The target is a DUF3081 family protein from Vibrio.

Target sequence: MSYKIDPNDIQHTYDLVMSRGIPTEHGRVLDGVEARVDCGDYEVYLRGYGAQVKMRGHNSYHVDYAEQALRDDFLRRVAAMAK

Starting nanobody binder, numbered sequentially along the chain: QVQLQESGGGLVQAGDSLRLSCAASGRTSFILTSGWFRQAPGKEREFVAGINLIFGNTHYADFVKGRFTISRDNVKNTVYLQMNSLKPEDTAVYYCAARNLLSIQTNPEKYAYWGQGTQVTVSS

Co-folded model of the target and the binder:
Amino acid sequence: MSYKIDPNDIQHTYDLVMSRGIPTEHGRVLDGVEARVDCGDYEVYLRGYGAQVKMRGHNSYHVDYAEQALRDDFLRRVAAMAK
Amino acid sequence: QVQLQESGGGLVQAGDSLRLSCAASGRTSFILTSGWFRQAPGKEREFVAGINLIFGNTHYADFVKGRFTISRDNVKNTVYLQMNSLKPEDTAVYYCAARNLLSIQTNPEKYAYWGQGTQVTVSS
């Protein structure tokens, strides 16, 4: 059963990583989660631990992952960071 | 470094409409959220409307819902406030503000960039 993250938590974690993280080539990273924005394609990304979540709208997201367990673990980390 | 410039203010009568514009220049690729605030004489600056420039979602203060509409043109790096059914209590200096973060905030202290303001005066 796939973990279902609240899209607002993705946005809150993005803001946390951008506020507190360390610069990377294309964004910032905090606790192994890298955040970046693609203003040309209107997309927001969080990436780490073998998975990536992207948003193109405030209520929807897509996840790329190597394995289901990595997907769910990553999304749970993103949700926990948003608290 | 981001510069914001408001325009479109003026003197109008109650019931009239105005459209305010906020043009952004400089490093605008890092601006993710924009909003309008207003300040009447003797009052604190208050949130009017906000928009996420990536996703397009909006938020309005309770007092302006239904009368004002915030919108964006990301090609022109411009945010608009369409103000309809204006009332004398809408008289204020209107400020455009911007953040480099995704969340729309009503607290002016959360906004990093500000325009100089445009006066809107609504006579009865």

All structures and binding outcomes here are computer predictions, not measurements.

## Variant 1: positions 32 and 57

If Leu32→Arg + Asn57→Leu were built, would it bind better than the starting binder, our first template?

Prediction: Probably not; it would fall far short.

In the template, binder Leu32 in CDR1 rests against target Tyr14 and Val37, and Asn57 in CDR2 meets target His58. The variant yields no reliable complex. A charge beside that hydrophobic pair may be costly, but either mutation could be responsible.

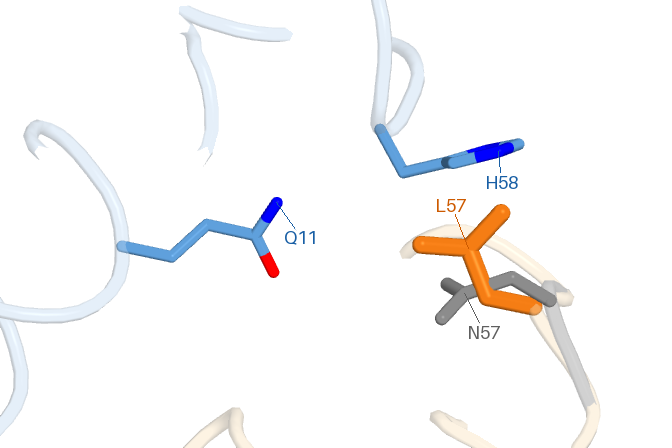
Asn57→Leu overlaid on the template's pose near target Gln11 and His58, with the old side chain gray, the new one orange and target residues blue. Dashes in these pictures mark polar contacts in a single prediction; the text follows the consensus of the predictions, so the two can differ.

## Variant 2: positions 53, 54, 57 and 102

How is Leu53→Ile + Ile54→Arg + Asn57→Ser + Leu102→Tyr expected to bind relative to the template?

Prediction: Binding is likely to be severely impaired.

The model cannot place this variant with confidence. Binder Leu53 only grazes target Tyr42, but Ile54 lies against Val37 and Tyr42, while Leu102 in CDR3 nestles among target Gln11, Tyr14 and Val44. Adding charge and bulk at these largely hydrophobic contacts plausibly disrupts them.

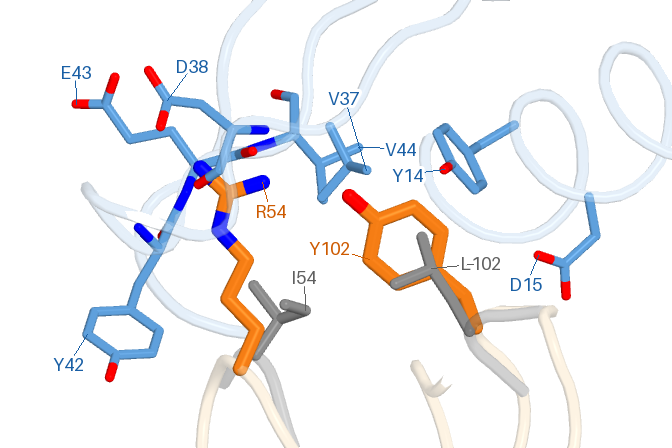
Leu102→Tyr and Ile54→Arg overlaid on the template's pose, with target Tyr14, Val37, Tyr42 and Val44.

## Variant 3: positions 29 and 55

What does Ser29→Leu + Phe55→His do to complex formation?

Prediction: Complex formation is predicted to be strongly disfavoured.

Binder Ser29 just brushes target Cys39, whereas Phe55 spans target Gln11, Val44 and the stretch from Met55 to His58. No dependable pose remains. Histidine is smaller and more polar than phenylalanine, so losing that broad packing is the likelier cause.

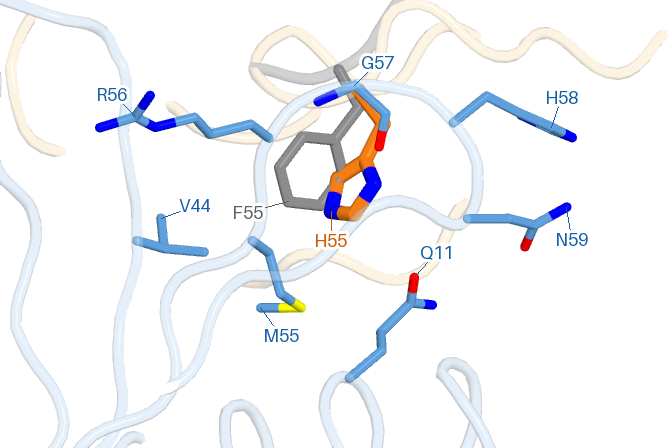
Phe55→His with target Gln11, Val44 and Met55 through Asn59.

## Variant 4: positions 29, 52, 54 and 103

Would ordering Ser29→Gly + Asn52→Ser + Ile54→Leu + Ser103→Lys give us a better binder?

Prediction: No, a much worse one is expected.

Binder Ser29 and Asn52 make only glancing contacts, with target Cys39 and Gln11. More is at stake at Ile54, where leucine changes the branching, and at Ser103, whose side chain hydrogen-bonds to target Asp15. With no trustworthy pose, the effects cannot be separated.

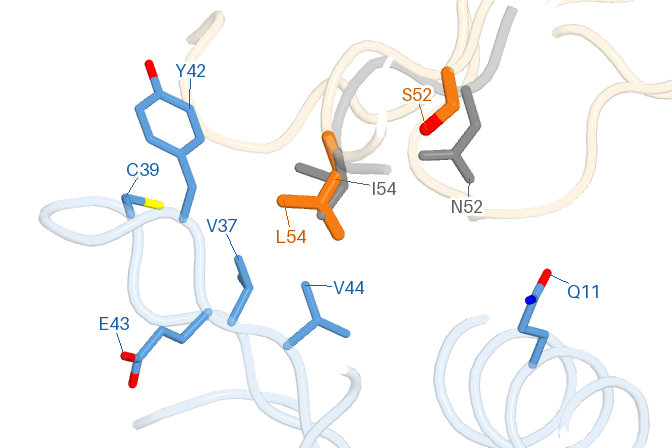
Ile54→Leu and Asn52→Ser with target Gln11, Val37 and Tyr42.

## Variant 5: position 102

Say we engineer Leu102→Phe into the binder: gain, loss or no real change in binding?

Prediction: A large predicted loss.

Binder Leu102 fits between Gln11 and Tyr14 on a target helix and Val44 on a strand, while its backbone hydrogen-bonds to target Asp15. This mutation alone leaves the model without a credible complex. Phenylalanine is also hydrophobic, so the likely problem is shape: a larger, rigid ring may not fit.

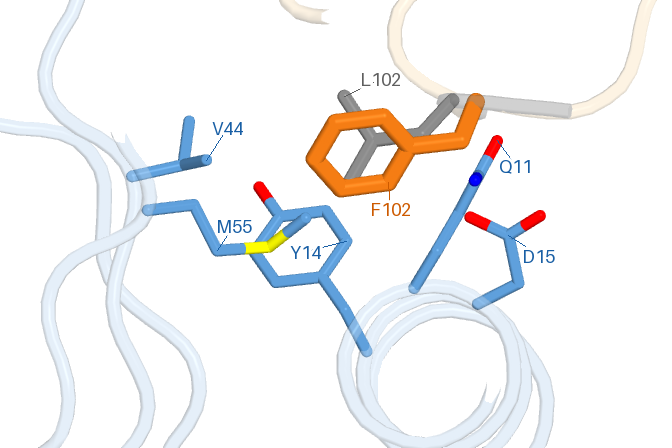
Leu102→Phe with target Gln11, Tyr14, Asp15 and Val44.

## Variant 6: position 103

After Ser103→Arg, does the binder hold the target more or less tightly?

Prediction: More tightly, according to the model.

Binder Arg103 gives up serine's side-chain hydrogen bond to target Asp15 but keeps the backbone one, and now lies along target Gln11, His12 and Asp15. No salt bridge appears, so the benefit probably comes from a long side chain covering more of the helix. This variant becomes the template.

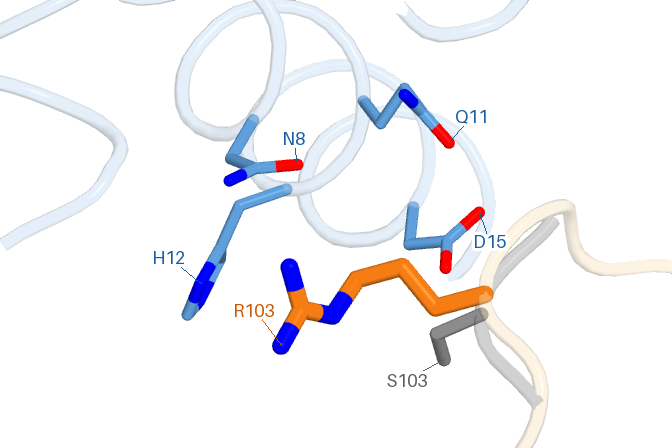
Ser103→Arg with target Asn8, Gln11, His12 and Asp15.

## Variant 7: position 57

If Asn57→Gln were built, would it beat the template at binding?

Prediction: Probably not; it is expected to fall short.

Binder Gln57 touches target His58 as asparagine does. Elsewhere, the binder's framework Asn74 gains contact with target Tyr42, while Arg103 loses target Gln11. The extra methylene may nudge the binder into a less favourable position.

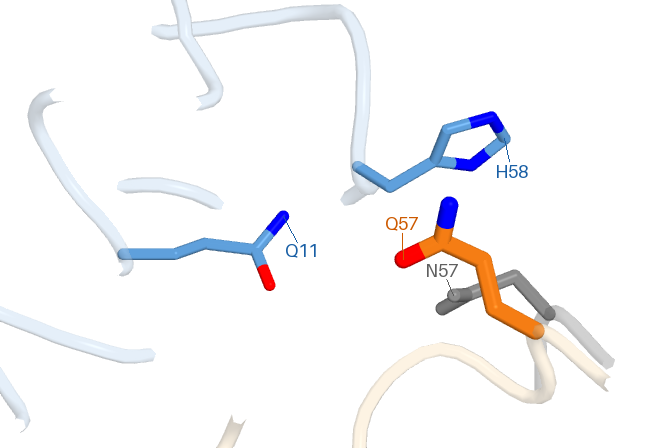
Asn57→Gln with target Gln11 and His58.

## Variant 8: positions 32, 54, 55 and 57

What binding outcome is expected for Leu32→Asn + Ile54→Val + Phe55→Tyr + Asn57→His?

Prediction: Likely far weaker than the template.

No convincing pose emerges. Three hydrophobic binder contacts change together: position 32 turns polar beside target Tyr14 and Val37, position 54 shrinks beside Val37, Cys39 and Tyr42, and position 55 adds a hydroxyl near Val44 and Met55. Any of these, or His57, could contribute.

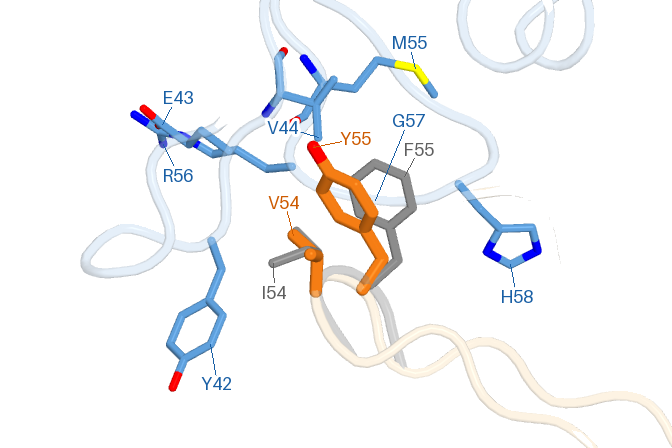
Phe55→Tyr and Ile54→Val overlaid on the template's pose, with target Tyr42, Val44 and Met55 through His58.

## Variant 9: position 57

How does Asn57→His affect formation of the complex?

Prediction: The model finds complex formation less favourable.

Binder His57 keeps the contact with target His58, but Arg103 again loses target Gln11. Two larger replacements now share this effect, suggesting that compact asparagine better suits the spot beside the target's loop.

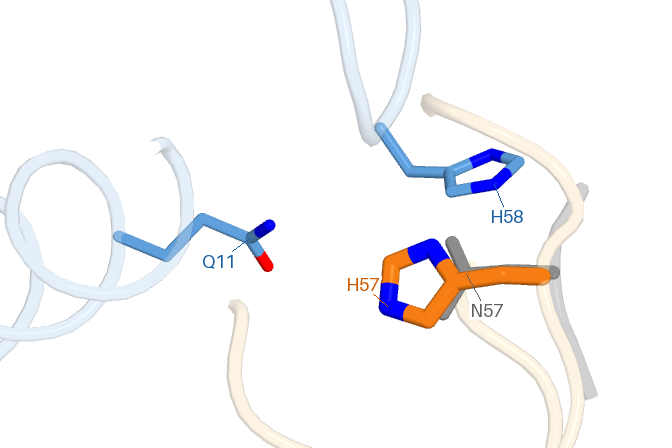
Asn57→His with target Gln11 and His58.

## Variant 10: positions 29 and 103

Would ordering Ser29→Ile + Arg103→Ser get us a better binder than the template?

Prediction: No, a worse binder is predicted.

Binder Ile29 makes fuller contact with target Cys39. Ser103 restores its side-chain hydrogen bond to target Asp15 but gives up arginine's packing along the helix. Given variant 6, that reversal probably explains the decline.

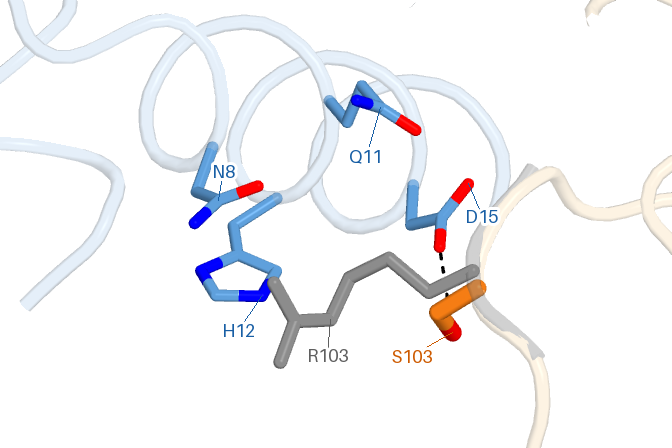
Arg103→Ser with target Asn8, Gln11, His12 and Asp15.

## Variant 11: positions 102 and 103

Suppose we introduce Leu102→Tyr + Arg103→Lys: does binding gain, lose or stay level?

Prediction: It is expected to lose heavily.

Both binder residues normally grip the target helix around Gln11 and Asp15, and the variant has no reliable placement. Tyrosine probably crowds position 102, as phenylalanine seems to, so this says little about lysine itself.

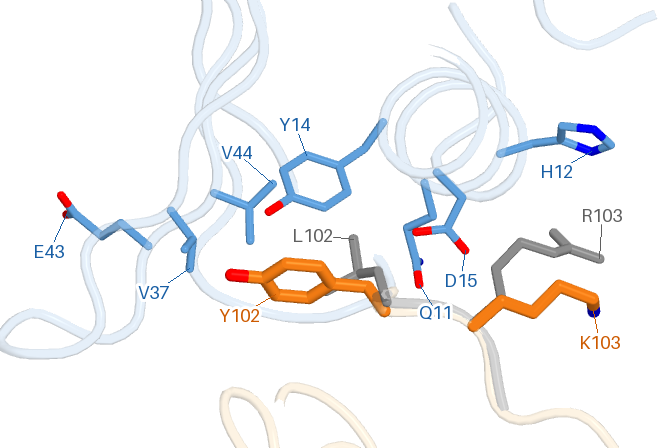
Leu102→Tyr and Arg103→Lys overlaid on the template's pose, with target Gln11, His12, Tyr14, Asp15 and Val44.

## Variant 12: position 30

With Phe30→Gly, is the target bound more or less avidly?

Prediction: More avidly, the model suggests.

Neither residue at binder position 30 touches the target consistently, but framework Asn74 gains a hydrogen bond to target Tyr42. Replacing a bulky ring with flexible glycine may let CDR1 and the nearby framework settle differently. The mutation joins the template.

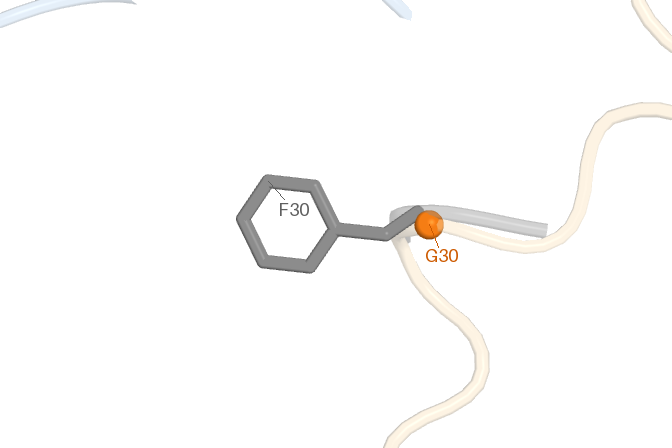
Phe30→Gly, with no target residue close enough to draw.

## Variant 13: positions 29, 31, 34 and 52

Once built, would Ser29→Leu + Ile31→Leu + Ser34→Ala + Asn52→Ser outdo the template at binding?

Prediction: Most likely yes, by the model's estimate.

Binder Leu29 now rests on target Cys39, a suitably nonpolar partner; the other three positions make no lasting contact. Binder Arg99 gains a salt bridge to target Asp15, while Leu32 and Ile54 lose target Val37 and Phe55 loses target Gln11. The new contacts seem to outweigh the losses, though no single mutation can take the credit. All four carry forward.

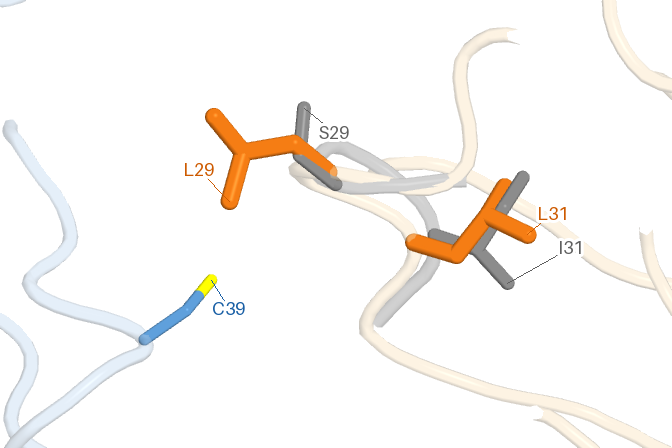
Ser29→Leu and Ile31→Leu with target Cys39.

## Variant 14: positions 34, 54, 55 and 103

Relative to the template, what should we expect from Ala34→Thr + Ile54→Phe + Phe55→Leu + Arg103→Met?

Prediction: Binding is likely to be greatly impaired.

The model settles on no pose. Binder position 34 lacks steady contact, but position 54 grows against target Tyr42, position 55 loses its ring against Val44 and Met55 through His58, and position 103 loses its charge beside Asp15. Keeping positions 54 and 55 hydrophobic does not preserve this combination's predicted fit.

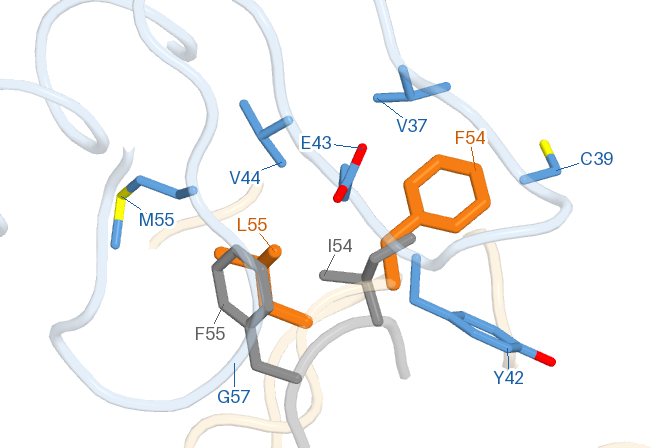
Phe55→Leu and Ile54→Phe with target Tyr42, Val44, Met55 and Gly57.

## Variant 15: positions 33 and 100

What effect does Thr33→Ala + Asn100→Arg have on complex formation?

Prediction: Complex formation is predicted to be favoured.

Neither binder position holds a stable contact with the target before or after, so contacts do not explain this result. An effect on the shape of CDR1 or CDR3 is possible. Both mutations enter the template.

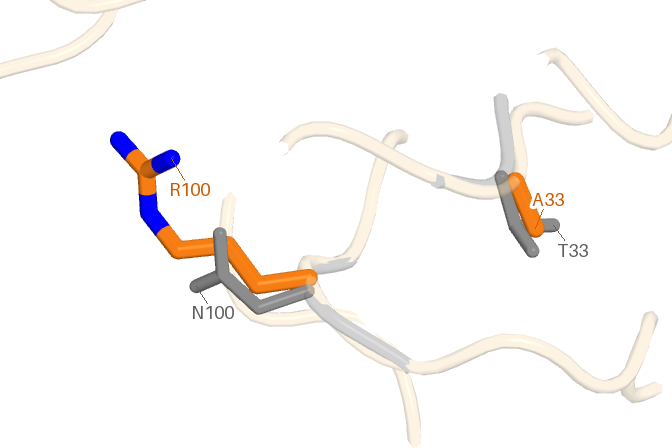
Thr33→Ala and Asn100→Arg, with no target residue near enough to show.

## Variant 16: positions 32, 53, 55 and 102

Would an order for Leu32→Tyr + Leu53→Met + Phe55→Ile + Leu102→Pro deliver a better binder?

Prediction: No, the model expects a far worse one.

No credible complex forms. Binder Leu32's contact with target Tyr14 and Phe55's broad packing are both put at risk, while Leu53 has little contact to lose. Proline at 102 also restricts the backbone and removes its amide hydrogen, which could disrupt hydrogen bonding to target Asp15.

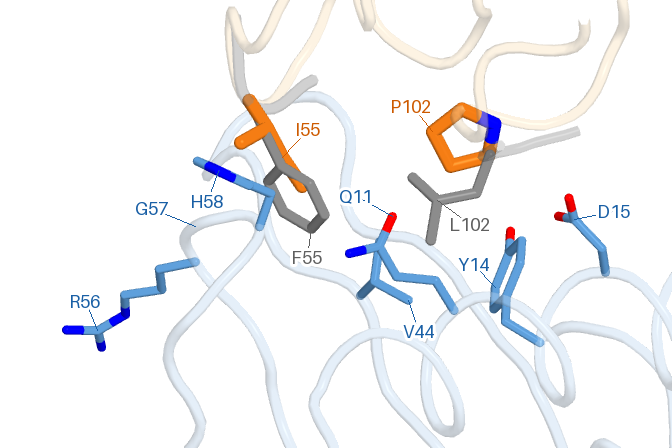
Phe55→Ile and Leu102→Pro overlaid on the template's pose, with target Tyr14, Asp15, Val44 and Arg56 through His58.

## Variant 17: positions 30, 54, 55 and 102

Say we make Gly30→His + Ile54→Met + Phe55→Tyr + Leu102→Gly: gain, loss or no real change?

Prediction: A steep loss in modelled binding.

The binder's placement is again uncertain. Glycine at 102 removes the side chain that fills the space between target Gln11, Tyr14 and Val44, a plausible cause. However, bulk also returns at position 30, near target Cys39, and both hydrophobic CDR2 contacts change.

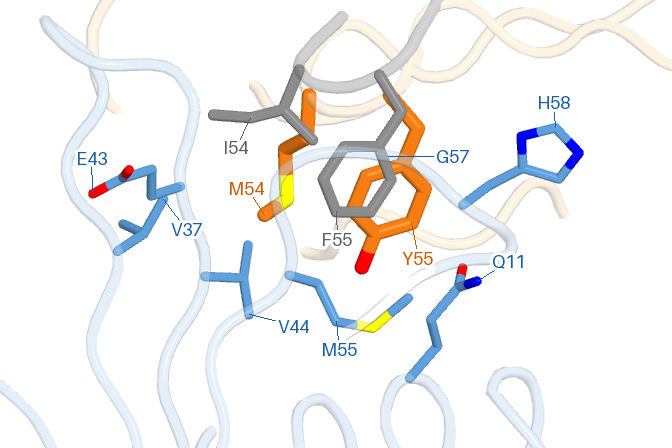
Phe55→Tyr and Ile54→Met overlaid on the template's pose, with target Val37, Val44, Met55 and His58.

## What this target wants

The best design is variant 15, with a confidently modelled interface and far better predicted binding than the start. It carries Ser29→Leu + Phe30→Gly + Ile31→Leu + Thr33→Ala + Ser34→Ala + Asn52→Ser + Asn100→Arg + Ser103→Arg.

Final sequence: QVQLQESGGGLVQAGDSLRLSCAASGRTLGLLAAGWFRQAPGKEREFVAGISLIFGNTHYADFVKGRFTISRDNVKNTVYLQMNSLKPEDTAVYYCAARRLLRIQTNPEKYAYWGQGTQVTVSS

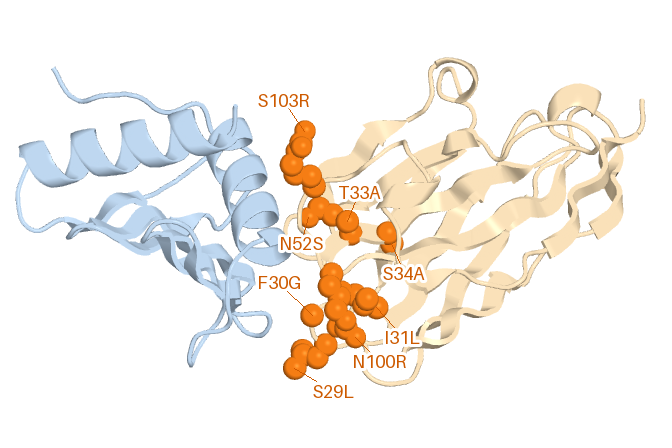
The final complex, with the target pale blue, the binder pale orange and side chains that differ from the start as orange spheres.

Against the target's helix, the predictions favor leucine at binder position 102 and arginine at 103, for packing and backbone hydrogen bonds to target Asp15. Binder Leu101 and the Arg99 salt bridge also engage Asp15.

Across the target's strands and loops, they favor hydrophobic contacts: binder Phe55 on Val44 and Met55 through His58, Ile54 on Tyr42, and Leu29 on Cys39. Nearby, binder Leu32 covers target Tyr14. Compact Asn57 suits target His58, and glycine at 30 accompanies a hydrogen bond from binder Asn74 to target Tyr42.

The predictions argue against aromatic rings at 102, larger side chains at 57 and a return to serine at 103. Every variant altering Leu32, Ile54 or Phe55 also fares far worse, although always with other mutations present, so these three are best kept while changes are explored around the interface's edge.